Substitutions in a minibinder against a PemK-like, MazF-like toxin

The target was a PemK-like, MazF-like toxin of a type II toxin-antitoxin system from Bacillota. Every structure and outcome described here was predicted by computation, and none was measured in an assay.

Target sequence: MNELYNVVFVKEGYFRNNKNFIEMLDHNKPQKQSRRHYVFLQVQYKNNNILIPLRSKLRTNKGVGVIGFPVPSEKLPDAGLDYRKMLIINDTSYIEKPKHTRIPKSQQKILQNNYHKIKEEVTAYIKGYIKSALKNREKKDKKYIFSSLHNYHQELGILEVLEAREEAASTKE

Starting design: MDEDDLMVEIAGALASGNLKFVRKNGRVFLVFRNDQGKEIVLDKEELMREFQKDPDEDLFDLFKRFEKRLENQ

Structure prediction before any mutation:
């Protein structure tokens, strides 16, 4: 089998250690966040391990742009990947690979057939988020206001760029 | 690509470990480590001049082009 994608679970300890994170799925319910209710598609962005939750019902907002990818099944026609709720987890001790594939074959085929497009859209979402955050607009931009990426400014290089820009302005080149 | 897109690429390069900021004498420099492990140093003004020469190339290619120009001086 030639698999281009990987699905994983996230262990309860990650959510317990990050209770102060905002805009997370099932806020402050680490047992539910880590349990079998959420399977994550794993992708890479730079040196960051990105985990995108597959939700049973993907909400869409008109006029916001690309914030998810439909992954329907017969039982769950509105299921999909929610880009707004992606996690960045570089400590793989928090990540667990299921013993068995946990989603229907129809959803597996969708993910496998669209992996390149999904990676492109995830990359674009992350880059768009970074651009918004570097302008201090990520809490005002409808595409990003409910994004879990608010918690990952350090992993995304945002903090370091902002600090360097402030230092350069203070020294008046 | 505009200056905002360049800053996004800089953030990405920092996140990937290919770029770091080095602070010396109250100034901030960009240090890019190429695939041979050599460090290429630019300040913000040098970076912007190189960016304006070819704004369609990505950050890695910008640093490669800059490195080649230094070798030919």
């Amino acid at each position: 089998m030639n698999e281009l994608y990987n699905v994983v679970f996230v262990k309860e300890g990650y959510f317990r250690n990050n209770k102060n994170f905002i805009e997370m799925l099932d806020h402050n319910k680490p047992q539910k966040q880590s349990r079998r209710h959420y399977v994550f598609l794993q992708v890479q962005y730079k040196n960051n391990n990105i985990l995108i939750p597959l939700r049973s019902k993907l909400r869409t907002n008109k006029g916001v742009g690309v914030i998810g990818f439909p992954v329907p099944s017969e039982k769950l026609p509105d299921a999909g990947l929610d880009y707004r709720k992606m996690l960045i987890i570089n400590d793989t001790s928090y990540i667990e690979k299921p013993k068995h594939t946990r989603i229907p074959k129809s959803q597996q085929k969708i993910l496998q057939n669209n992996y390149h497009k999904i990676k492109e859209e995830v990359t674009a979402y992350i880059k768009g988020y970074i651009k918004s955050a570097l302008k201090n607009r990520e809490k005002k931009d409808k595409k990003y206001i409910f994004s879990s990426l608010h918690n990952y400014h350090q992993e995304l290089g945002i903090l370091e760029v902002l600090e360097a820009r402030e230092e350069a302005a203070s020294t008046k080149e | 690509m505009d200056e905002d897109d360049l800053m996004v690429e800089i953030a990405g390069a920092l996140a990937s470990g290919n770029l770091k900021f080095v602070r010396k004498n109250g100034r901030v420099f960009l240090v890019f480590r190429n695939d041979q492990g050599k460090e290429i140093v630019l300040d913000k003004e040098e970076l912007m001049r190189e960016f304006q020469k070819d704004p369609d190339e990505d950050l890695f290619d910008l640093f490669k082009r800059f490195e080649k120009r230094l070798e030919n001086q």

The 73-residue binder lay against a largely helical site, using its first helix and first strand. At one end of that helix, D4 formed a salt bridge with target K135 and also touched K131, while D5 paired with K131. V8 rested against target K127, I130 and K131. Farther along, A11 met target G157, L14 met E160 and A15 met L156. S16 touched target K46 and made a backbone hydrogen bond to N47. On the strand, F21 covered target E160 and A164, and R23 formed a salt bridge with E167. Each variant was built on the best design so far, called the template, and compared with it. All substitutions are in the binder.

A15K replaced the small first-helix residue that touched target L156. The modelled interface was essentially unchanged, and the template stayed. The lysine lay against target N47 instead. Binder E9 gained a salt bridge with target K46, while S16 lost its hydrogen bond to N47, so gains and losses may have cancelled.

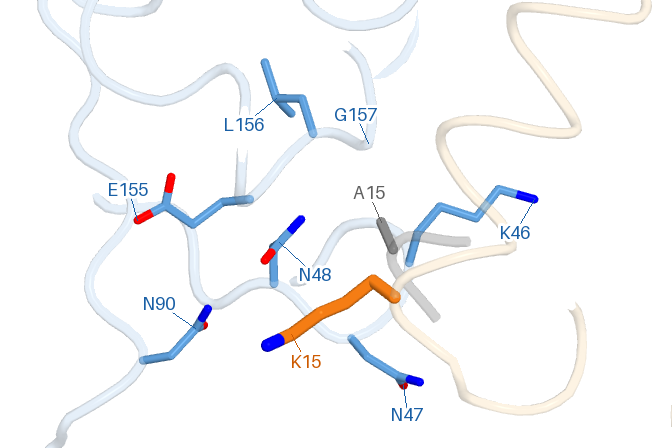
A15K is shown with the old side chain in gray, the new one in orange and target residues, including K46, N47 and L156, in blue. Throughout, dashed lines are the polar contacts of just the one model drawn; the text counts only contacts that most of the models share.

A15T/F21Y changed the same alanine along with the strand phenylalanine over target E160 and A164. The calculation disfavored the pair, and it was dropped. The variant could not be placed reliably on the target. Threonine branches close to the backbone and suits a helix less well than alanine, and tyrosine adds a hydroxyl that needs a partner, so either could have been responsible.

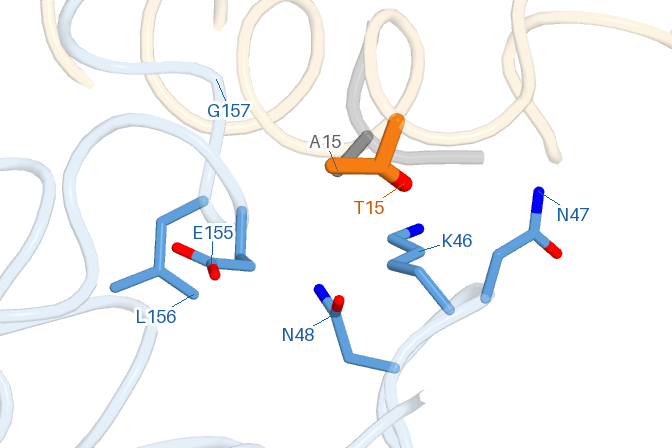
A15T is shown near target K46, N47, L156 and G157.

G12P altered a glycine in the middle of the first helix that only grazed target Y45, K46 and L156. This variant was inferior by the score and was not kept. Proline made fuller contact with target Y45 and K46, binder D2 and D4 gained salt bridges with K131 and R165 respectively, and M7 reached V161. However, A15 left target L156, F21 left E160, and S16 lost its bond to N47. Proline cannot donate a helical hydrogen bond, and it probably distorted the helix enough to shift the fit.

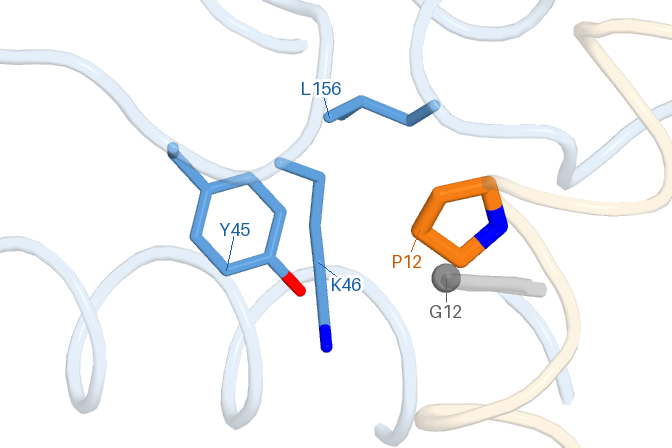
G12P is shown beside target Y45, K46 and L156.

V8A/R23H/R27E changed the valine against target K127, I130 and K131, the arginine paired with E167, and a second-strand arginine with no lasting target contact. The combination was predicted to diminish binding sharply and was discarded. No dependable model of the complex emerged. Alanine offers less nonpolar surface than valine, and histidine is shorter than arginine and mostly uncharged, so both ends of the interface may have suffered.

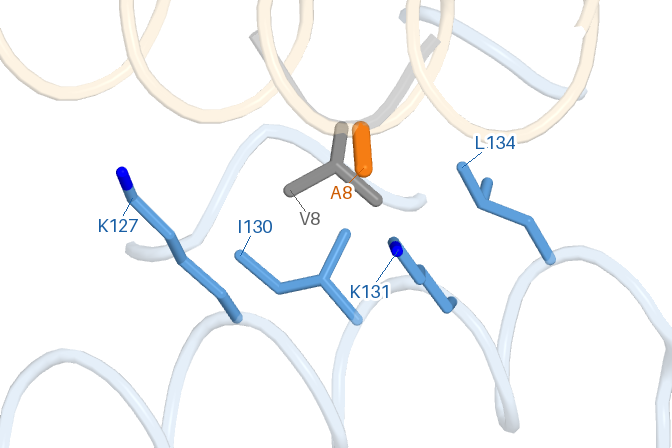
V8A is shown with target K127, I130, K131 and L134.

S16A/E45N changed the serine by target K46 and N47 and a second-helix glutamate that had no consistent contact with the target. The modelled interface improved, and this became the template. A16 kept the contact with target K46 and the bond to N47, which runs through the backbone and needs no serine hydroxyl. Binder N45 still made no regular contact. Alanine may have steadied the helix, or removing a negative charge may have helped, but the contacts did not explain the gain or show which substitution mattered.

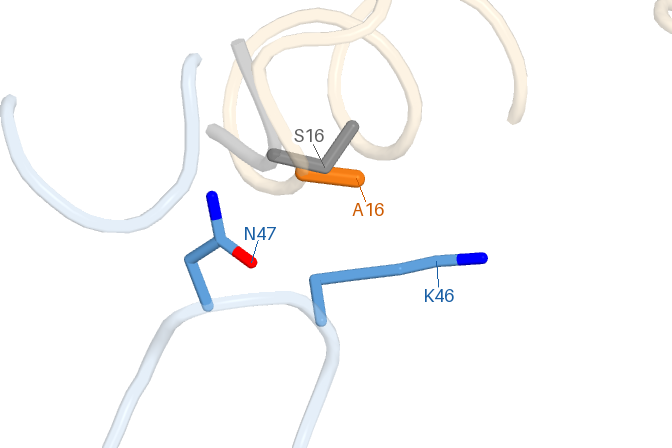
S16A is shown next to target K46 and N47.

K20R exchanged a first-strand lysine that made no persistent contact with the target. The score rated the variant level with the template, which was retained. Arginine did not engage the target either, as might be expected when one long, positive side chain replaces another outside the interface.

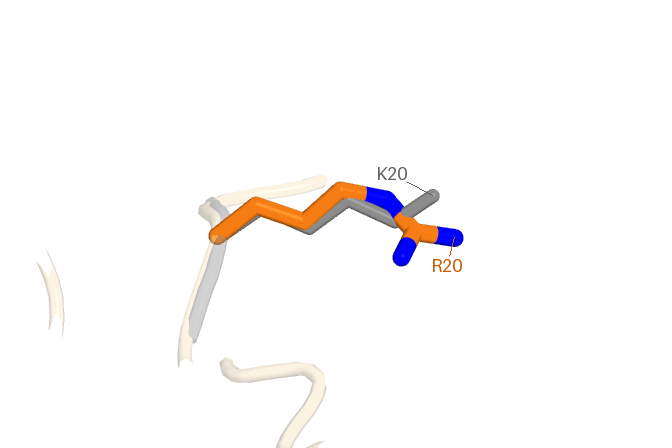
K20R is shown with no target residue near enough to draw.

L14V shortened the first-helix residue lying against target E160. It was predicted to boost binding and was carried forward. Valine touched both target G157 and E160, and binder F21 gained a backbone hydrogen bond to E160. Glycine has no side chain and allows a close approach, so the more compact valine may have let the helix and the neighboring strand settle nearer to the target.

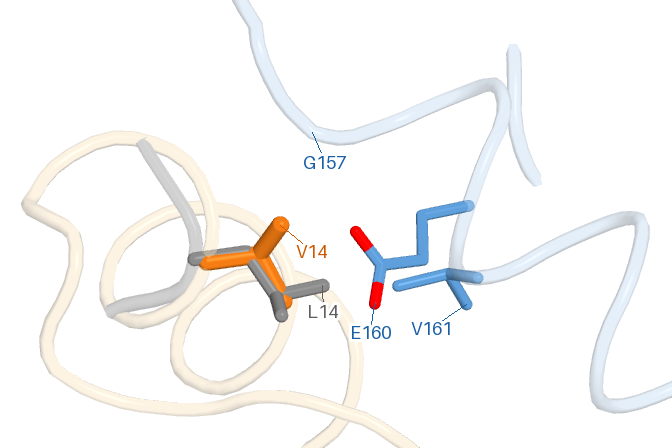
L14V is shown against target G157, E160 and V161.

M7F/V8G/A11S changed a cluster on the first helix, where M7 brushed target L134 and V161, V8 met K127, I130 and K131, and A11 faced G157. The modelled interface deteriorated severely, and the template stood. The variant's position on the target was uncertain. Glycine removes the valine's contact surface and loosens a helix, serine brings a polar group to a close contact, and phenylalanine adds rigid bulk. Their effects could not be separated.

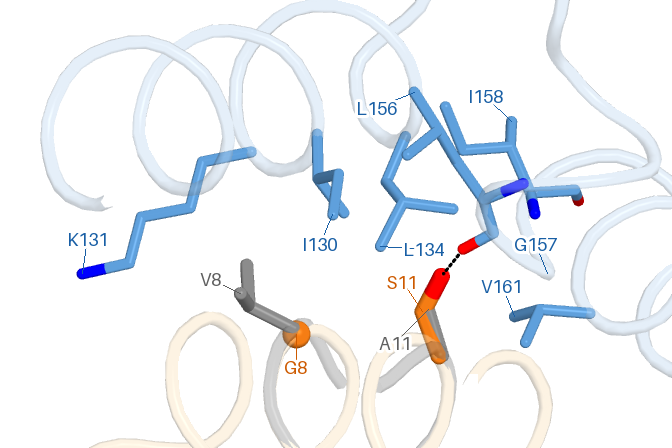
A11S and V8G are shown near target I130, K131, L134 and G157.

D4Q/D5Y/R23L replaced the aspartates paired with target K135 and K131 and the arginine paired with E167. The calculation strongly disfavored this variant, and it was set aside. It yielded no trustworthy binding arrangement. All the new side chains were uncharged and unable to form the original salt bridges, which suggests that these charge pairs mattered as a group.

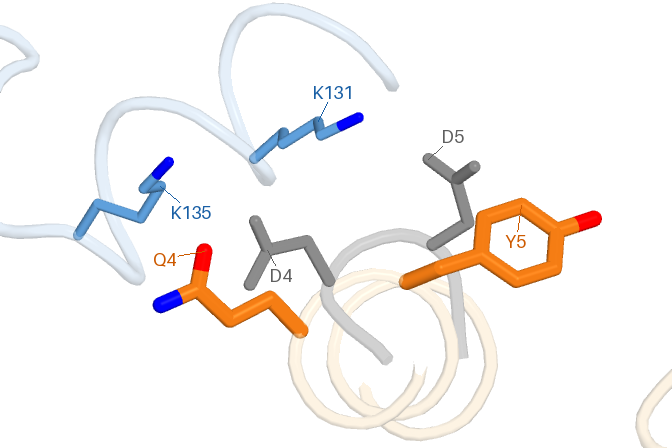
D4Q and D5Y are shown by target K131 and K135, with the variant overlaid on the earlier design's pose.

M7L/L30A/D61E changed the methionine at the fringe of target L134 and V161, plus second-strand and third-helix residues that did not regularly meet the target. Predicted binding hardly moved, so the template remained. L7 lightly touched target L134, V161 and R165, while A30 and E61 stayed out of the interface. Leucine resembles methionine in size and nonpolar character, which probably let it fill the same marginal role.

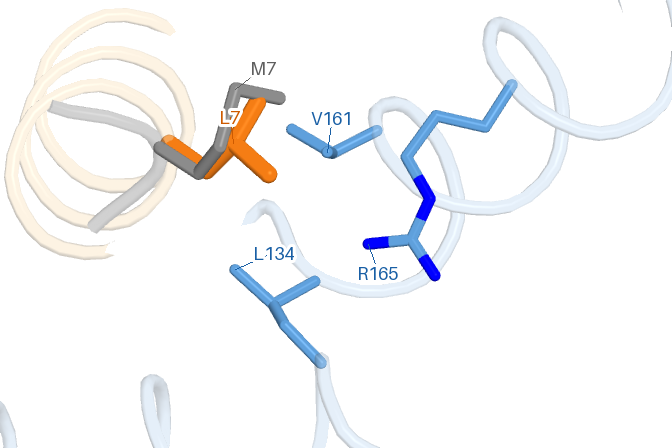
M7L is shown with target L134, V161 and R165.

D4P replaced the aspartate near the start of the first helix that touched target K131 and formed a salt bridge with K135. The variant was far inferior by the score and was not adopted. Proline still touched both lysines, and binder E9 gained a salt bridge with target K127, but the charge pair with K135 was gone. Losing the negative charge is a likely cause, consistent with the variant containing D4Q, although proline's constraint on the backbone may have contributed.

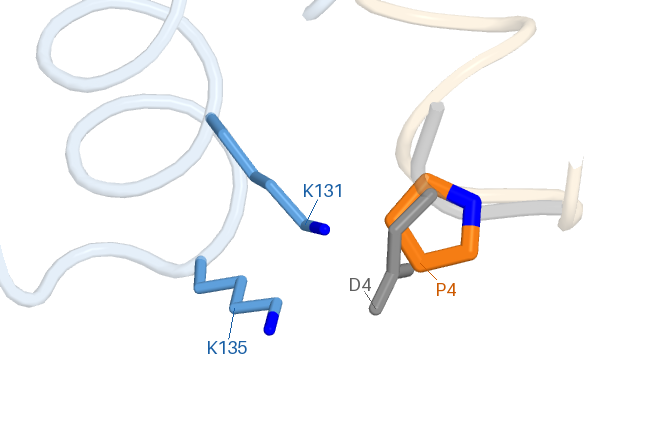
D4P is shown beside target K131 and K135.

M7K/K20Y/V28N altered residues with only glancing contacts in the template: M7 with target L134 and V161, K20 with E160, and second-strand V28 with A164, E167 and A168. A large loss of binding was predicted, and the template was kept. The complex could not be modelled with confidence. Lysine and asparagine put charged or polar groups beside largely nonpolar patches, and asparagine suits a strand less well than valine, but no single cause was established.

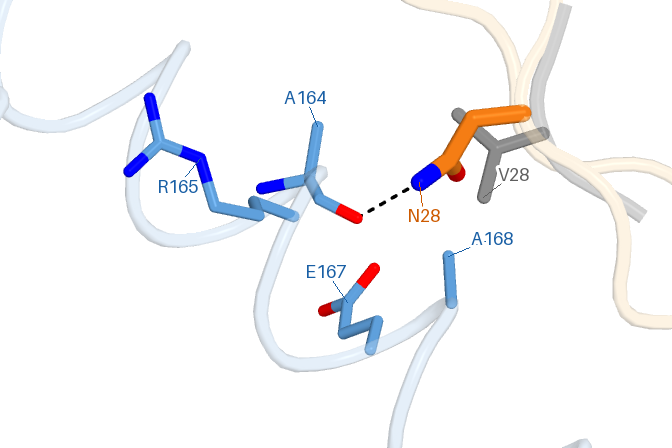
V28N is shown near target A164, R165, E167 and A168.

D2S/M7Y/A11V changed a loop aspartate that skimmed target K131, the methionine near L134 and V161, and the alanine facing G157. The calculation went heavily against the combination, which was dropped. No reliable placement was found. Valine may have crowded the close approach to target G157, and tyrosine may have been too bulky where methionine and leucine fitted. Serine also removed a negative charge near the target's lysines.

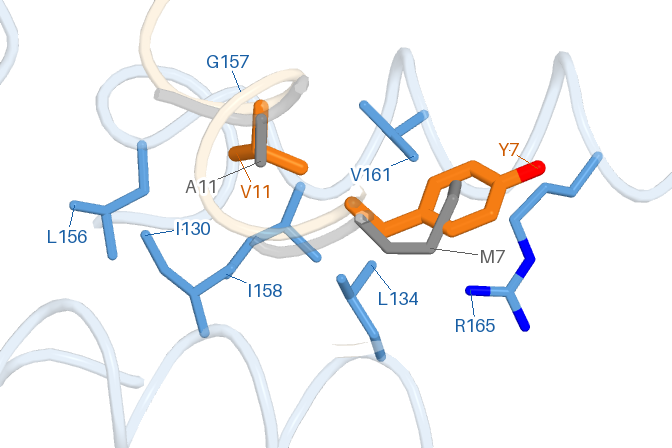
A11V and M7Y are shown near target L134, G157, V161 and R165.

D4L/V8Y/A11L replaced the aspartate paired with target K135, the valine against K127, I130 and K131, and the alanine over G157. The modelled interface deteriorated greatly, leaving the template in place. How this variant would sit was unresolved. It lost a salt-bridging charge and enlarged side chains already close to the target, so added nonpolar surface may simply have brought crowding.

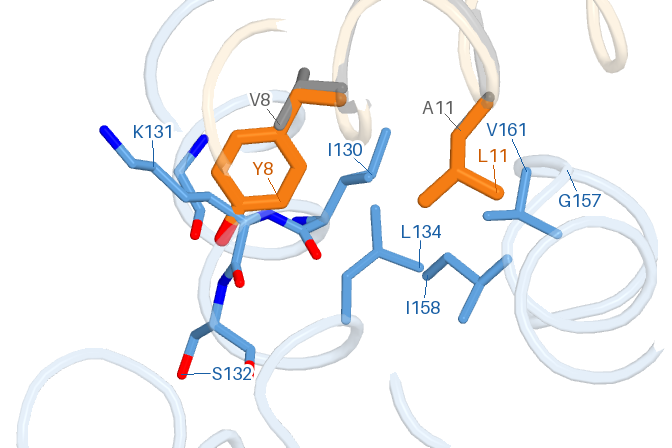
V8Y and A11L are shown near target I130, K131, L134 and G157, with the variant overlaid on the earlier design's pose.

K20R/K44F/F63M changed the lysine grazing target E160, along with a second-helix lysine and a third-helix phenylalanine that both lacked regular target contacts. The variant was superior by the score and became the template. F44 lay against target A164, R165 and A168. Binder V28 and N45 now rested on target A168, and N45 hydrogen-bonded to its backbone. R20 still only grazed target E160, and M63 stayed clear. An aromatic ring suits the surface formed by alanines and an arginine's aliphatic stem, and K20R alone had been neutral on an earlier template. K44F was therefore a plausible contributor, though it was never tested alone.

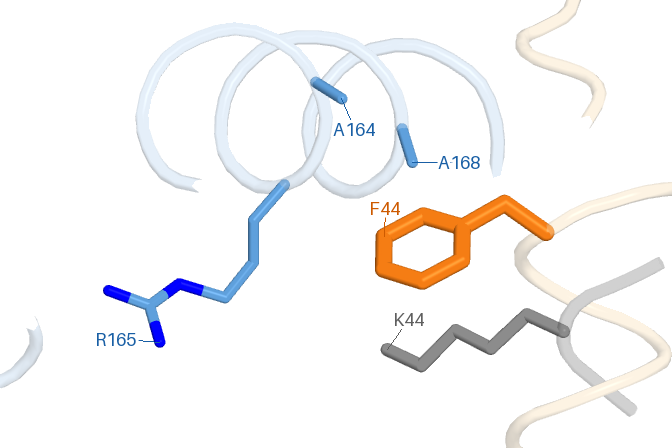
K44F is shown against target A164, R165 and A168.

F32Y/D61Q/L70N changed one second-strand and two third-helix residues, none in sustained contact with the target. The calculation had no real preference, and the template was retained. The new side chains also stayed out of the interface, which probably explains the tolerance. Binder A15 lost contact with target K46, and F44 with A164, at no evident cost.

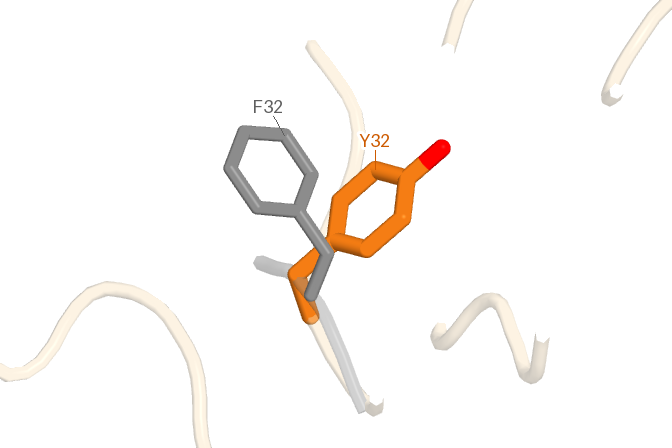
F32Y is shown with no target residue within drawing range.

The best design overall carried L14V/S16A/K20R/K44F/E45N/F63M. It was far superior to the starting design by the score, and its interface was predicted with confidence.

Final design: MDEDDLMVEIAGAVAAGNLRFVRKNGRVFLVFRNDQGKEIVLDFNELMREFQKDPDEDLFDLMKRFEKRLENQ

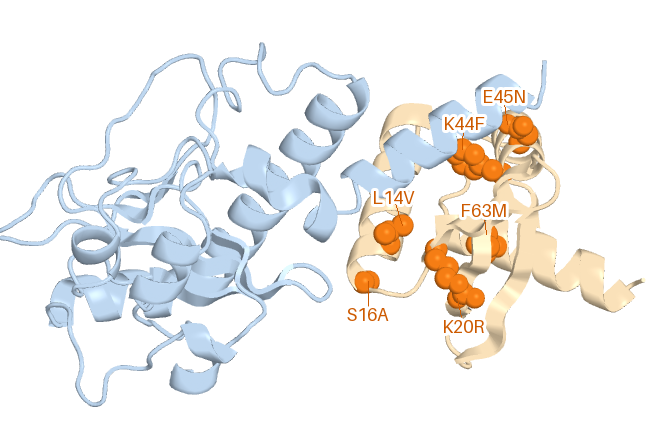
The whole final complex is shown with the target in pale blue, the binder in pale orange and the side chains that differ from the start as orange spheres.

Against this target, the predictions favor complementary charges at both ends of a closely fitted, mostly nonpolar surface. Binder D4 and D5 pair with target K135 and K131, and R23 pairs with E167. The evidence is most direct for position 4, where every variant lacking the aspartate fared far worse. Between these ends, the favored side chains are compact: V8 against target K127, I130 and K131, A11 over G157, and V14 against G157 and E160. A15 and A16 meet the target loop at K46, with a backbone hydrogen bond from A16 to N47.

Along the target helix from E160 to T171, the calculations favor a design with nonpolar F21, V28 and F44 around target A164, supported by hydrogen bonds from the F21 backbone to E160, the G26 backbone to T171 and the N45 side chain to the A168 backbone. They argue against proline at binder positions 4 and 12 and against removing the salt bridges. Variants that resized V8, enlarged A11 or put an aromatic or charged residue at position 7 were also disfavored, although those warnings rest on substitutions made in combination.